Scientist: The target is an HNH nuclease domain-containing protein from Caudoviricetes.

Target sequence: MRQKKLIKFEMRGDCMVCVSHAHNKDGYLRLLNRSGSGPRMKMYHRITYEATHGTIPEGYEVDHTCRNRACQNVKHLQLLTVAEHKAKTNKERSDDTRVAALDYKQETGCSVQHLAEKFNVKLSRAKCWERYWAKQPNS

Starting minibinder: MMTLEELLKRLNEIADNAKDDEDLKERFEALLEEVKEQIPEEYAYVSIQMKQSILYGYEDEEQ

Co-folded model of the target and the binder:
Amino acid sequence: MRQKKLIKFEMRGDCMVCVSHAHNKDGYLRLLNRSGSGPRMKMYHRITYEATHGTIPEGYEVDHTCRNRACQNVKHLQLLTVAEHKAKTNKERSDDTRVAALDYKQETGCSVQHLAEKFNVKLSRAKCWERYWAKQPNS
Amino acid sequence: MMTLEELLKRLNEIADNAKDDEDLKERFEALLEEVKEQIPEEYAYVSIQMKQSILYGYEDEEQ
Repeated sequence: MRQKKLIKFEMRGDCMVCVSHAHNKDGYLRLLNRSGSGPRMKMYHRITYEATHGTIPEGYEVDHTCRNRACQNVKHLQLLTVAEHKAKTNKERSDDTRVAALDYKQETGCSVQHLAEKFNVKLSRAKCWERYWAKQPNS
Repeated sequence: MMTLEELLKRLNEIADNAKDDEDLKERFEALLEEVKEQIPEEYAYVSIQMKQSILYGYEDEEQ
């Protein structure tokens, strides 16, 4: 059963976020496509990008420059190739894990072996984190 | 003069109060005229929002 429920937005800093509809598990706004063509469900940030800039070329994805997956501010949307988007996402995930690992090690004083187990990474990777941290000023 | 935050509040009020698609269009068109006069740089955004509210404003039962 489906009711018409109009989309509402609020500003969260410079990000424009939907406050009327649920976001999916990955943090994206996905809505029923009633345009009569294309997939049954569409990502709203893709709809917004296309409405502003035109058709997204094959082989491209729309990326959030703000890293806020819920953001619909077109100024925070850019095109990346599938390969570029995958690389950016992998780097972001790796950077996030390294930051969380630093926080955990600073709080607990744990060994690098424990760190590798906690974050489910190879010991060699956790040792690379220690070398990276040693190079950062004011770390 | 109308700010972006005030514009979003006006759009949200239309979403809450419109009775049907005809009323929705009338309210959006009236707002478009105010935007055109007061903050013309946001005219395209309001136009897009009106179209998207009509086409994509249905609640999704999936995750």

All structures and binding changes here come from a model's predictions of each variant's interface, not from measurement.

The first trial changes binder tyrosine 56 to glutamine, in helix 3. What happens?

Colleague: Predicted binding is about the same, so the starting design remains the current lead. Tyrosine lies against target Asn33, Lys42 and Ile47, whereas glutamine only grazes the surface. Binder Leu55 gains a backbone hydrogen bond to target Arg34, which may help offset the lost ring.

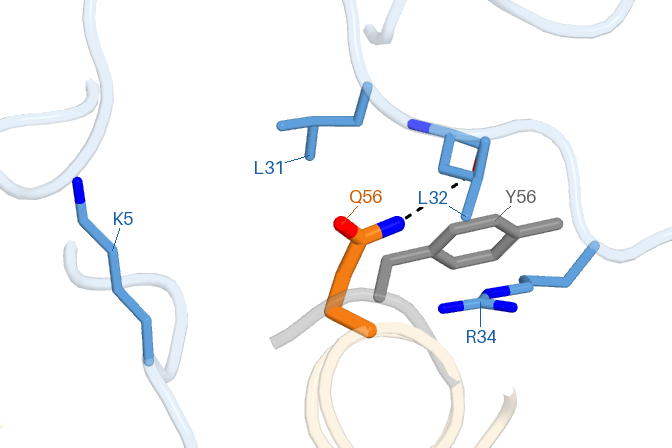
Tyrosine 56 to glutamine, with the old side chain gray, the new one orange, and target Lys5, Leu31, Leu32 and Arg34 blue. Each close-up shows one of several predicted models, with close polar atoms joined by dashes; the description keeps to bonds found in a majority of the models.

Scientist: What about leucine 4 to tryptophan and asparagine 12 to alanine in helix 1, with glutamate 59 to asparagine in helix 3?

Colleague: The calculation has no clear preference, and the mutations are dropped. Tryptophan meets target Met11 as leucine does. Alanine keeps contact with target Lys8 but cannot hydrogen bond to the Phe9 backbone, and position 59 gives up its salt bridge to target Lys5. Individual gains and losses could be cancelling.

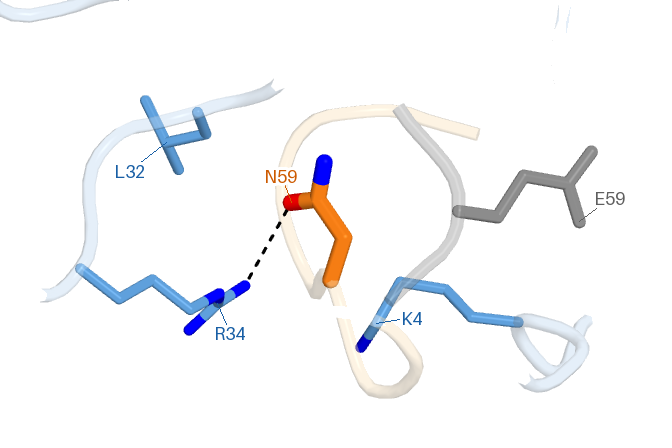
Glutamate 59 to asparagine, with target Lys4, Leu32 and Arg34.

Scientist: And tyrosine 58 to lysine, in helix 3?

Colleague: Expected affinity hardly moves, so the current lead stays. Tyrosine rests on target Arg2, Gln3 and Arg34, while lysine finds no lasting partner, perhaps because that patch is also positive. The ring appears dispensable.

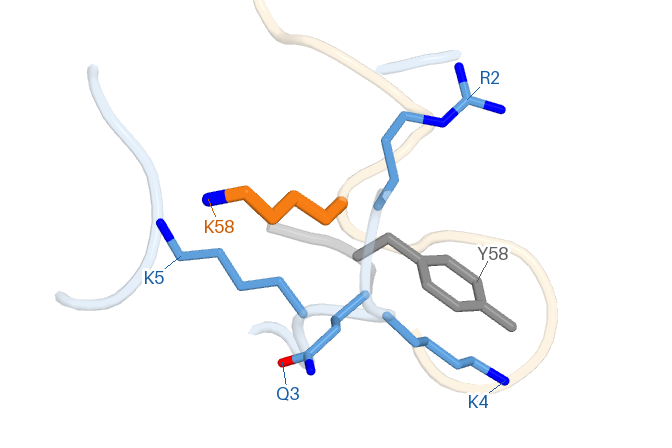
Tyrosine 58 to lysine, with target Arg2, Gln3, Lys4 and Lys5.

Scientist: Suppose it is tyrosine 58 to glutamate, along with glutamine 49 to leucine in the same helix.

Colleague: That pair is predicted to improve binding and becomes the current lead. Position 49 trades contact with target Phe9 for Met16, a suitably nonpolar partner for leucine. Glutamate lies against target Arg34, whose charge it complements. Binder Tyr45 also gains contact with target Val74 and a hydrogen bond to the Gln72 backbone. Neither mutation can be credited alone.

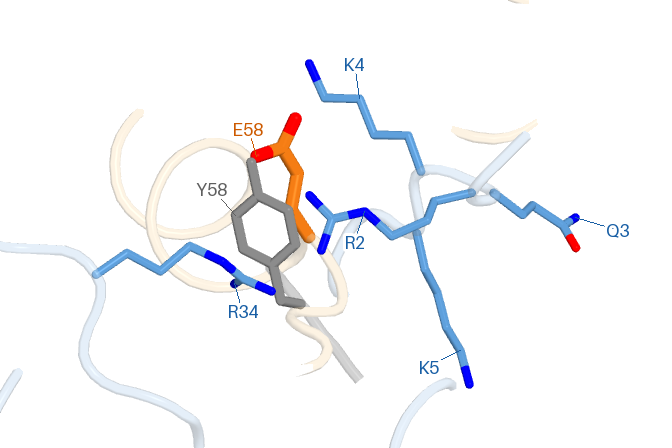
Tyrosine 58 to glutamate, with target Arg2, Gln3, Lys4, Lys5 and Arg34.

Scientist: How do alanine 15 to proline in helix 1, and tyrosine 45 to phenylalanine and glutamate 62 to aspartate in helix 3, fare together?

Colleague: The modelled interface deteriorates, and none is kept. The binder shifts, and phenylalanine, lacking the hydroxyl that bonds to target Gln72, settles against Phe9 and Met16. Proline retains target Leu6 but loses Lys8, and may strain its helix. Aspartate only brushes target Arg34.

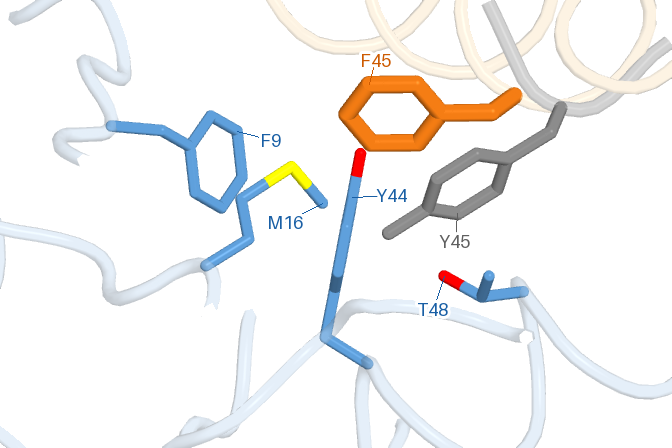
Tyrosine 45 to phenylalanine, with target Phe9, Met16, Tyr44 and Thr48.

Scientist: What does glutamate 59 to leucine do?

Colleague: It leaves predicted binding essentially unchanged and is set aside. In the current lead, glutamate merely skims target Arg34, and leucine is just as loosely placed beside target Leu32.

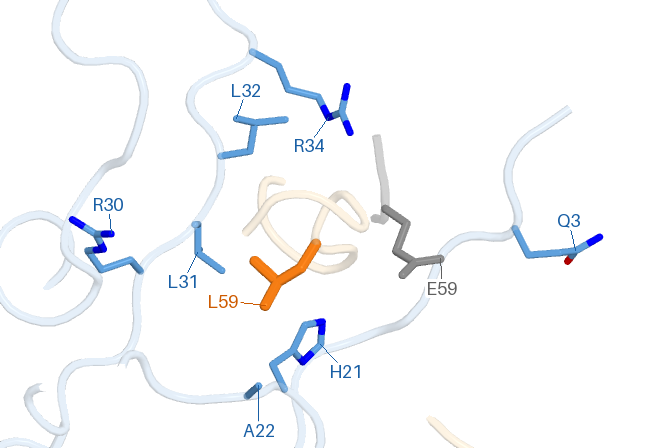
Glutamate 59 to leucine, with target His21, Leu31, Leu32 and Arg34.

Scientist: And glutamine 63 to glutamate, at the binder's C-terminus?

Colleague: The calculation is indifferent, so glutamine stays. Neither side chain holds a contact with the target from this terminal loop, leaving the added charge without a steady partner.

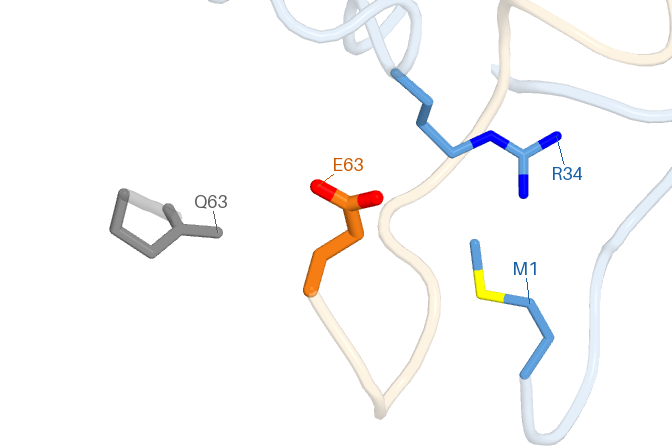
Glutamine 63 to glutamate, with target Met1 and Arg34.

Scientist: Back in helix 1, what comes of asparagine 12 to phenylalanine?

Colleague: It is expected to reduce affinity sharply and is rejected. Asparagine lies against target Lys8 and hydrogen bonds to the Phe9 backbone. With phenylalanine, the binder cannot be placed reliably. Since alanine is tolerated here in the earlier combination, the ring's bulk is a likelier cause than the missing bond alone.

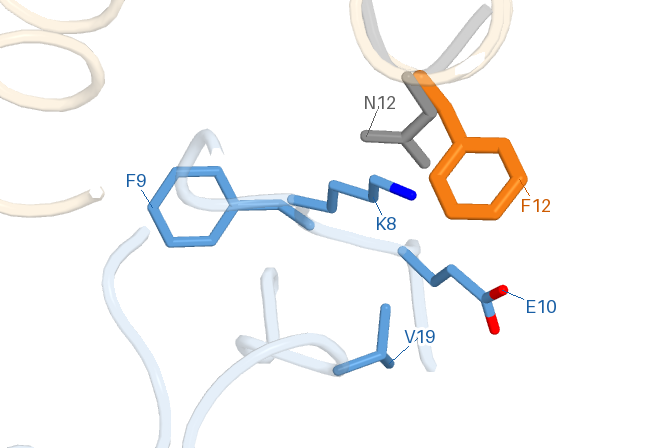
Asparagine 12 to phenylalanine, with target Lys8, Phe9, Glu10 and Val19.

Scientist: How about tyrosine 56 to arginine?

Colleague: That is disfavored by the calculation, so tyrosine remains. In the current lead, the ring contacts target Leu31, Asn33 and Ile47, while arginine moves to Lys5 and Leu6. A positive side chain probably suits this partly nonpolar site, with its basic surroundings, poorly.

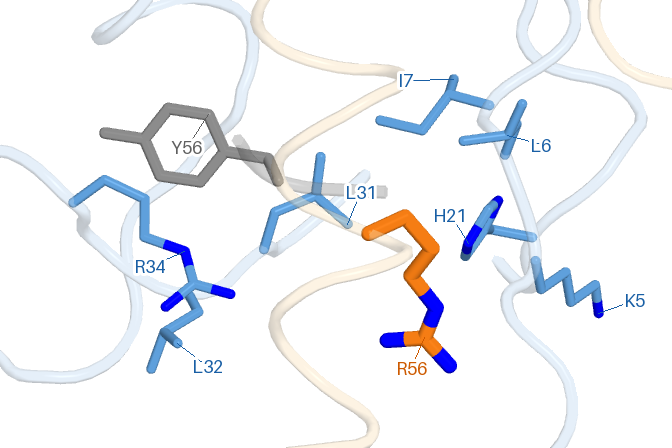
Tyrosine 56 to arginine, with target Lys5, Leu6, Leu31 and Arg34.

Scientist: This trial combines tyrosine 45 to phenylalanine, aspartate 60 to methionine and glutamate 61 to serine, all in helix 3. What is the result?

Colleague: The set is predicted to impair binding and is discarded. Position 45 again leaves target Gln72 and Val74 for Met16. Methionine reaches target Leu32 where aspartate has no stable partner, and serine loses glutamate's faint contact with target Arg2. Phenylalanine 45 is common to both this setback and an earlier one, though neither isolates it.

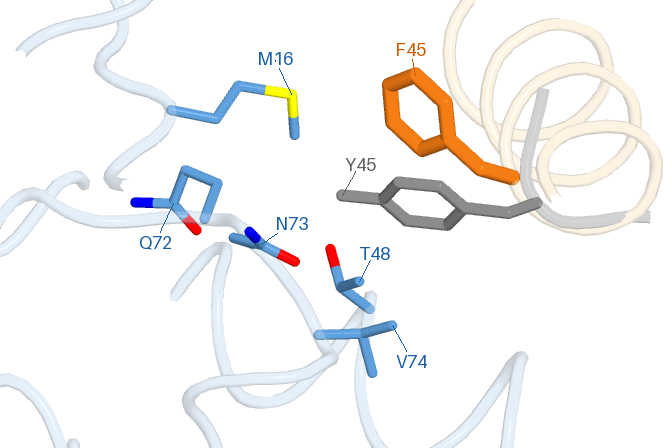
Tyrosine 45 to phenylalanine, with target Met16, Thr48, Gln72 and Val74.

Scientist: What follows from glutamate 58 to glutamine?

Colleague: Little change in affinity is expected, and glutamate is retained. The neutral amide loosens the contact with target Arg34, but binder Asp60 forms a salt bridge with that arginine, possibly compensating.

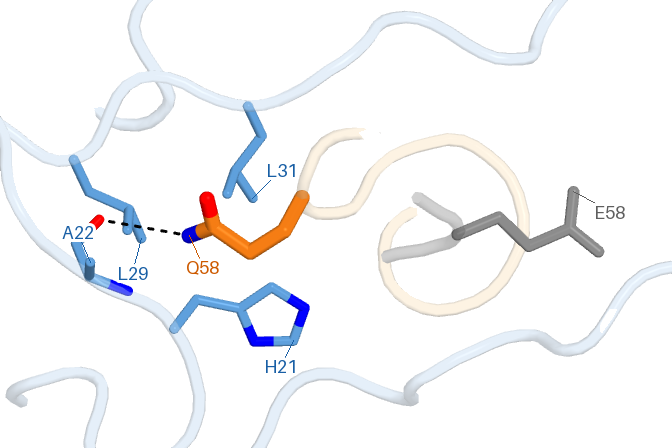
Glutamate 58 to glutamine, with target His21, Ala22, Leu29 and Leu31.

Scientist: And leucine 4 to phenylalanine and alanine 15 to leucine in helix 1, plus isoleucine 48 to phenylalanine in helix 3?

Colleague: The calculation disfavors them, so the current lead stands. Position 4 adds target Met16 to Met11, and position 48 adds target Thr48 to Ala51. However, position 15 loses target Lys8, and binder Glu42 loses its salt bridge to target Lys75. The contacts do not single out a cause.

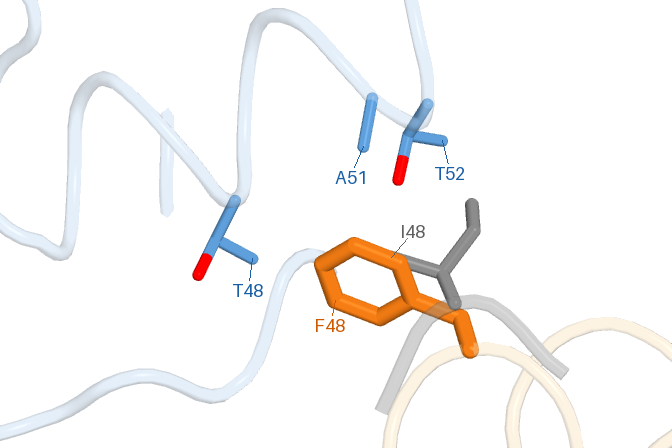
Isoleucine 48 to phenylalanine, with target Thr48, Ala51 and Thr52.

Scientist: What of leucine 55 to valine, tyrosine 56 to glutamate and glutamate 61 to arginine, along helix 3?

Colleague: Together they are expected to reduce affinity and are not adopted. The binder repositions, and glutamate 56 meets target Arg34 in place of Leu31, Asn33 and Ile47. Positions 55 and 61 lose their marginal contacts. Lost nonpolar packing may contribute, as may valine's weaker tendency to form helices.

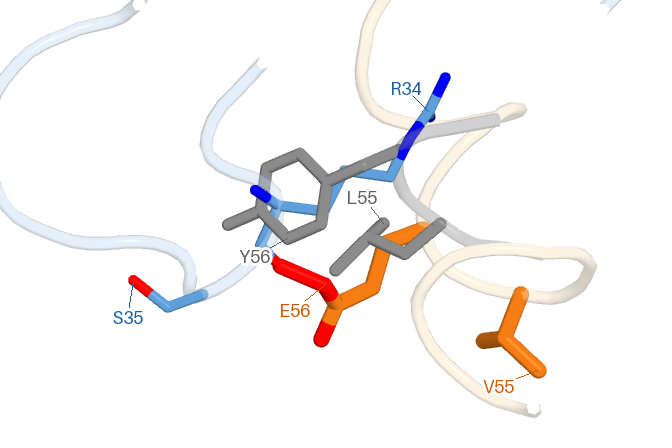
Tyrosine 56 to glutamate and leucine 55 to valine, with target Arg34 and Ser35.

Scientist: Take leucine 8 to histidine in helix 1, with tyrosine 45 to methionine and tyrosine 56 to phenylalanine. How does that compare?

Colleague: The modelled interface deteriorates severely, and all are dropped. No trustworthy arrangement emerges, so the new contacts are unknown. In the current lead, binder Leu8 nestles among target Phe9, Glu10, Met11 and Met16. Polar histidine could disrupt that largely hydrophobic site, but replacing either tyrosine may also matter.

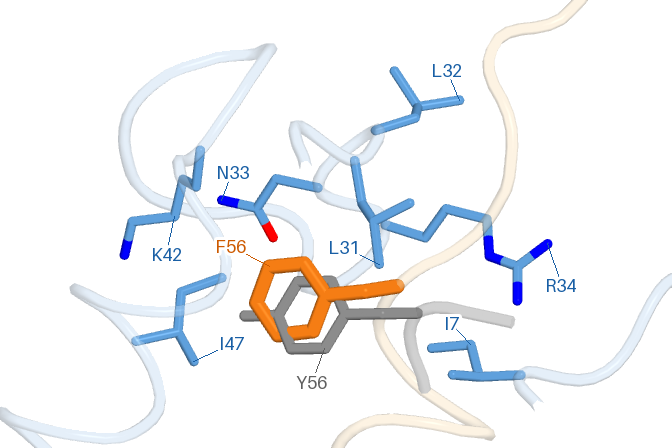
Tyrosine 56 to phenylalanine, with target Ile7, Leu31, Asn33 and Ile47.

Scientist: What happens with glycine 57 to alanine, in helix 3?

Colleague: It is expected to enhance affinity and joins the current lead. Glycine makes a backbone hydrogen bond to target His21, whereas alanine sits against target Lys4 and Leu6. Its methyl group plausibly adds packing and steadies the helix. Binder Tyr56 also reaches target Tyr44. Binder Tyr45 loses its bond to target Gln72, so that bond seems not to be essential.

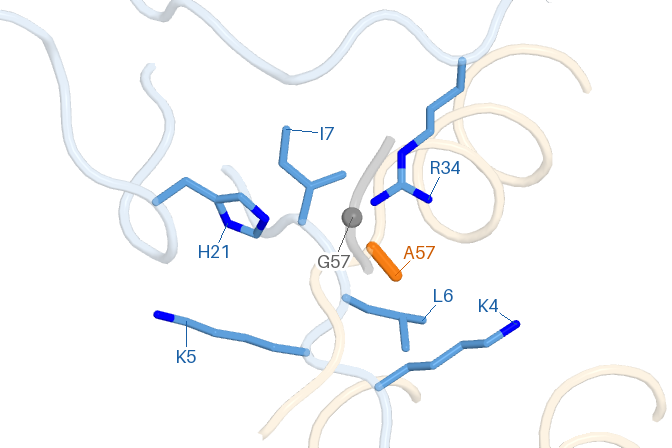
Glycine 57 to alanine, with target Lys4, Leu6 and His21.

Scientist: And tyrosine 45 to asparagine?

Colleague: This is predicted to impair binding greatly, so tyrosine stays. Asparagine hydrogen bonds to target Thr52 but gives up the ring's contact with Val74. The binder shifts, and its Gln52 loses hydrogen bonds to target Tyr44 and Thr48. Tyrosine may help seat the whole helix.

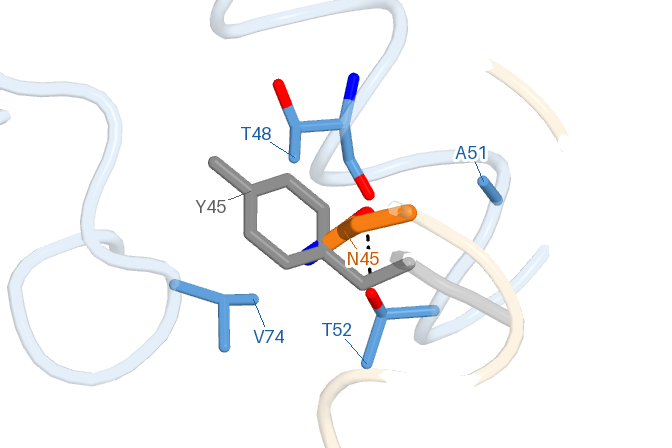
Tyrosine 45 to asparagine, with target Thr48, Ala51, Thr52 and Val74.

Scientist: How does isoleucine 48 to histidine fare?

Colleague: It is disfavored by the calculation, and the current lead is unchanged. Both side chains touch target Ala51, but binder Gln52 again loses its bonds to target Tyr44 and Thr48. Histidine may disturb that neighbor, a helical turn away.

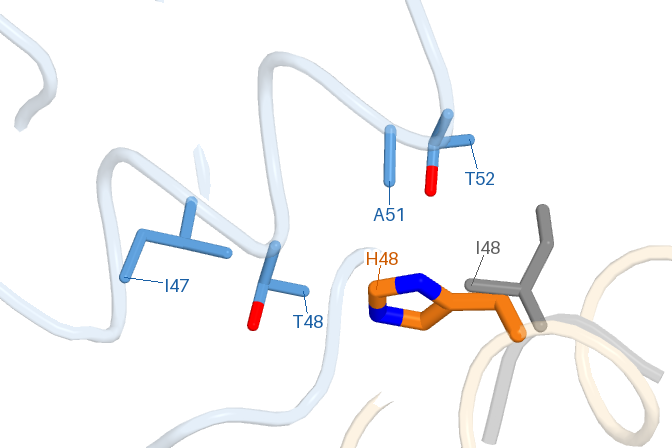
Isoleucine 48 to histidine, with target Ile47, Thr48, Ala51 and Thr52.

Scientist: What if isoleucine 48 to histidine comes with glutamine 52 to threonine and tyrosine 56 to methionine?

Colleague: The modelled interface improves, and this becomes the current lead. Histidine now contacts target Ile47 as well as Ala51 and hydrogen bonds to Thr48, previously glutamine's partner. Threonine maintains the bond to target Tyr44 and touches Leu31. Flexible methionine keeps target Leu31 and Tyr44, exchanging Arg34 and Ile47 for Ile7, His21 and Leu29. Since histidine alone is disfavored, the shorter threonine may make room for it, though methionine could also drive the gain.

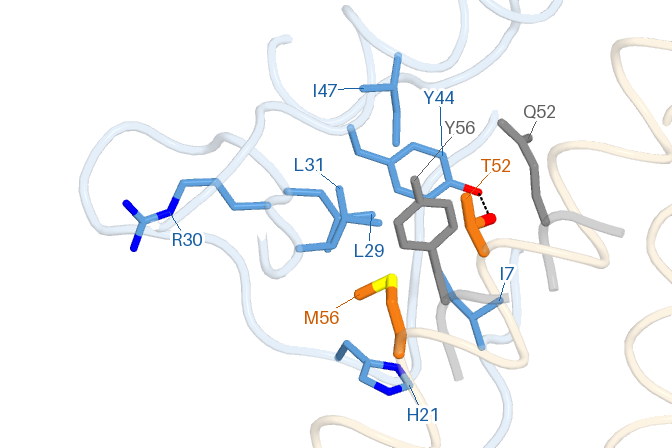
Tyrosine 56 to methionine and glutamine 52 to threonine, with target Ile7, His21, Leu29, Leu31 and Tyr44.

Scientist: Which design is best overall?

Colleague: That last one, which is predicted to bind far better than the start, with a confidently modelled interface. It carries glutamine 49 to leucine, tyrosine 58 to glutamate, glycine 57 to alanine, isoleucine 48 to histidine, glutamine 52 to threonine and tyrosine 56 to methionine.

Final sequence: MMTLEELLKRLNEIADNAKDDEDLKERFEALLEEVKEQIPEEYAYVSHLMKTSILMAEEDEEQ

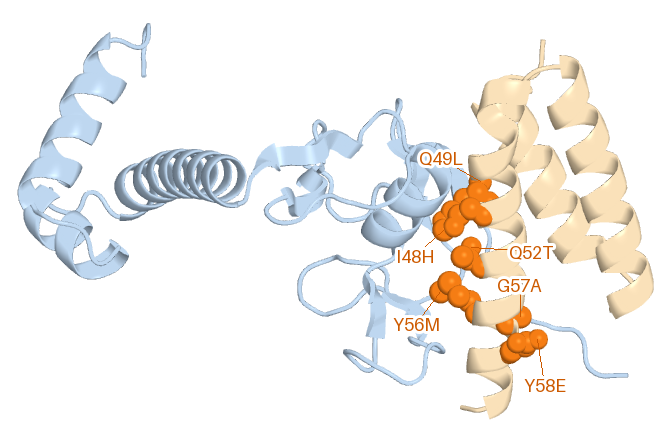
The whole final complex, with the target pale blue, the binder pale orange, and side chains that differ from the start as orange spheres.

Scientist: So what does this target want from a binder?

Colleague: In helix 1, the predictions favor keeping Leu4 and Leu8 against target Met11 and Met16, a compact residue at 12 beside the target Phe9 backbone, and small Ala15 against target Leu6 and Lys8. Binder Asp16 and Asp21 pair with target Lys8 and Lys4, although no trial tests them.

In helix 3, they favor Tyr45 against target Val74, nonpolar Leu49 against target Phe9 and Met16, and alanine over glycine at 57. Binder His48, Thr52 and Met56 are favored as a set, supplying hydrogen bonds to target Thr48 and Tyr44 and packing around Ile7, Leu29 and Leu31. The binder's acidic end faces basic target residues, yet tolerates individual substitutions at 58, 59 and 63.

The predictions argue against a bulky ring at 12, asparagine at 45, arginine at 56 and histidine at 48 on its own. More tentatively, because these appear only in combinations, they also discourage histidine at 8, proline or leucine at 15, phenylalanine or methionine at 45, and glutamate at 56.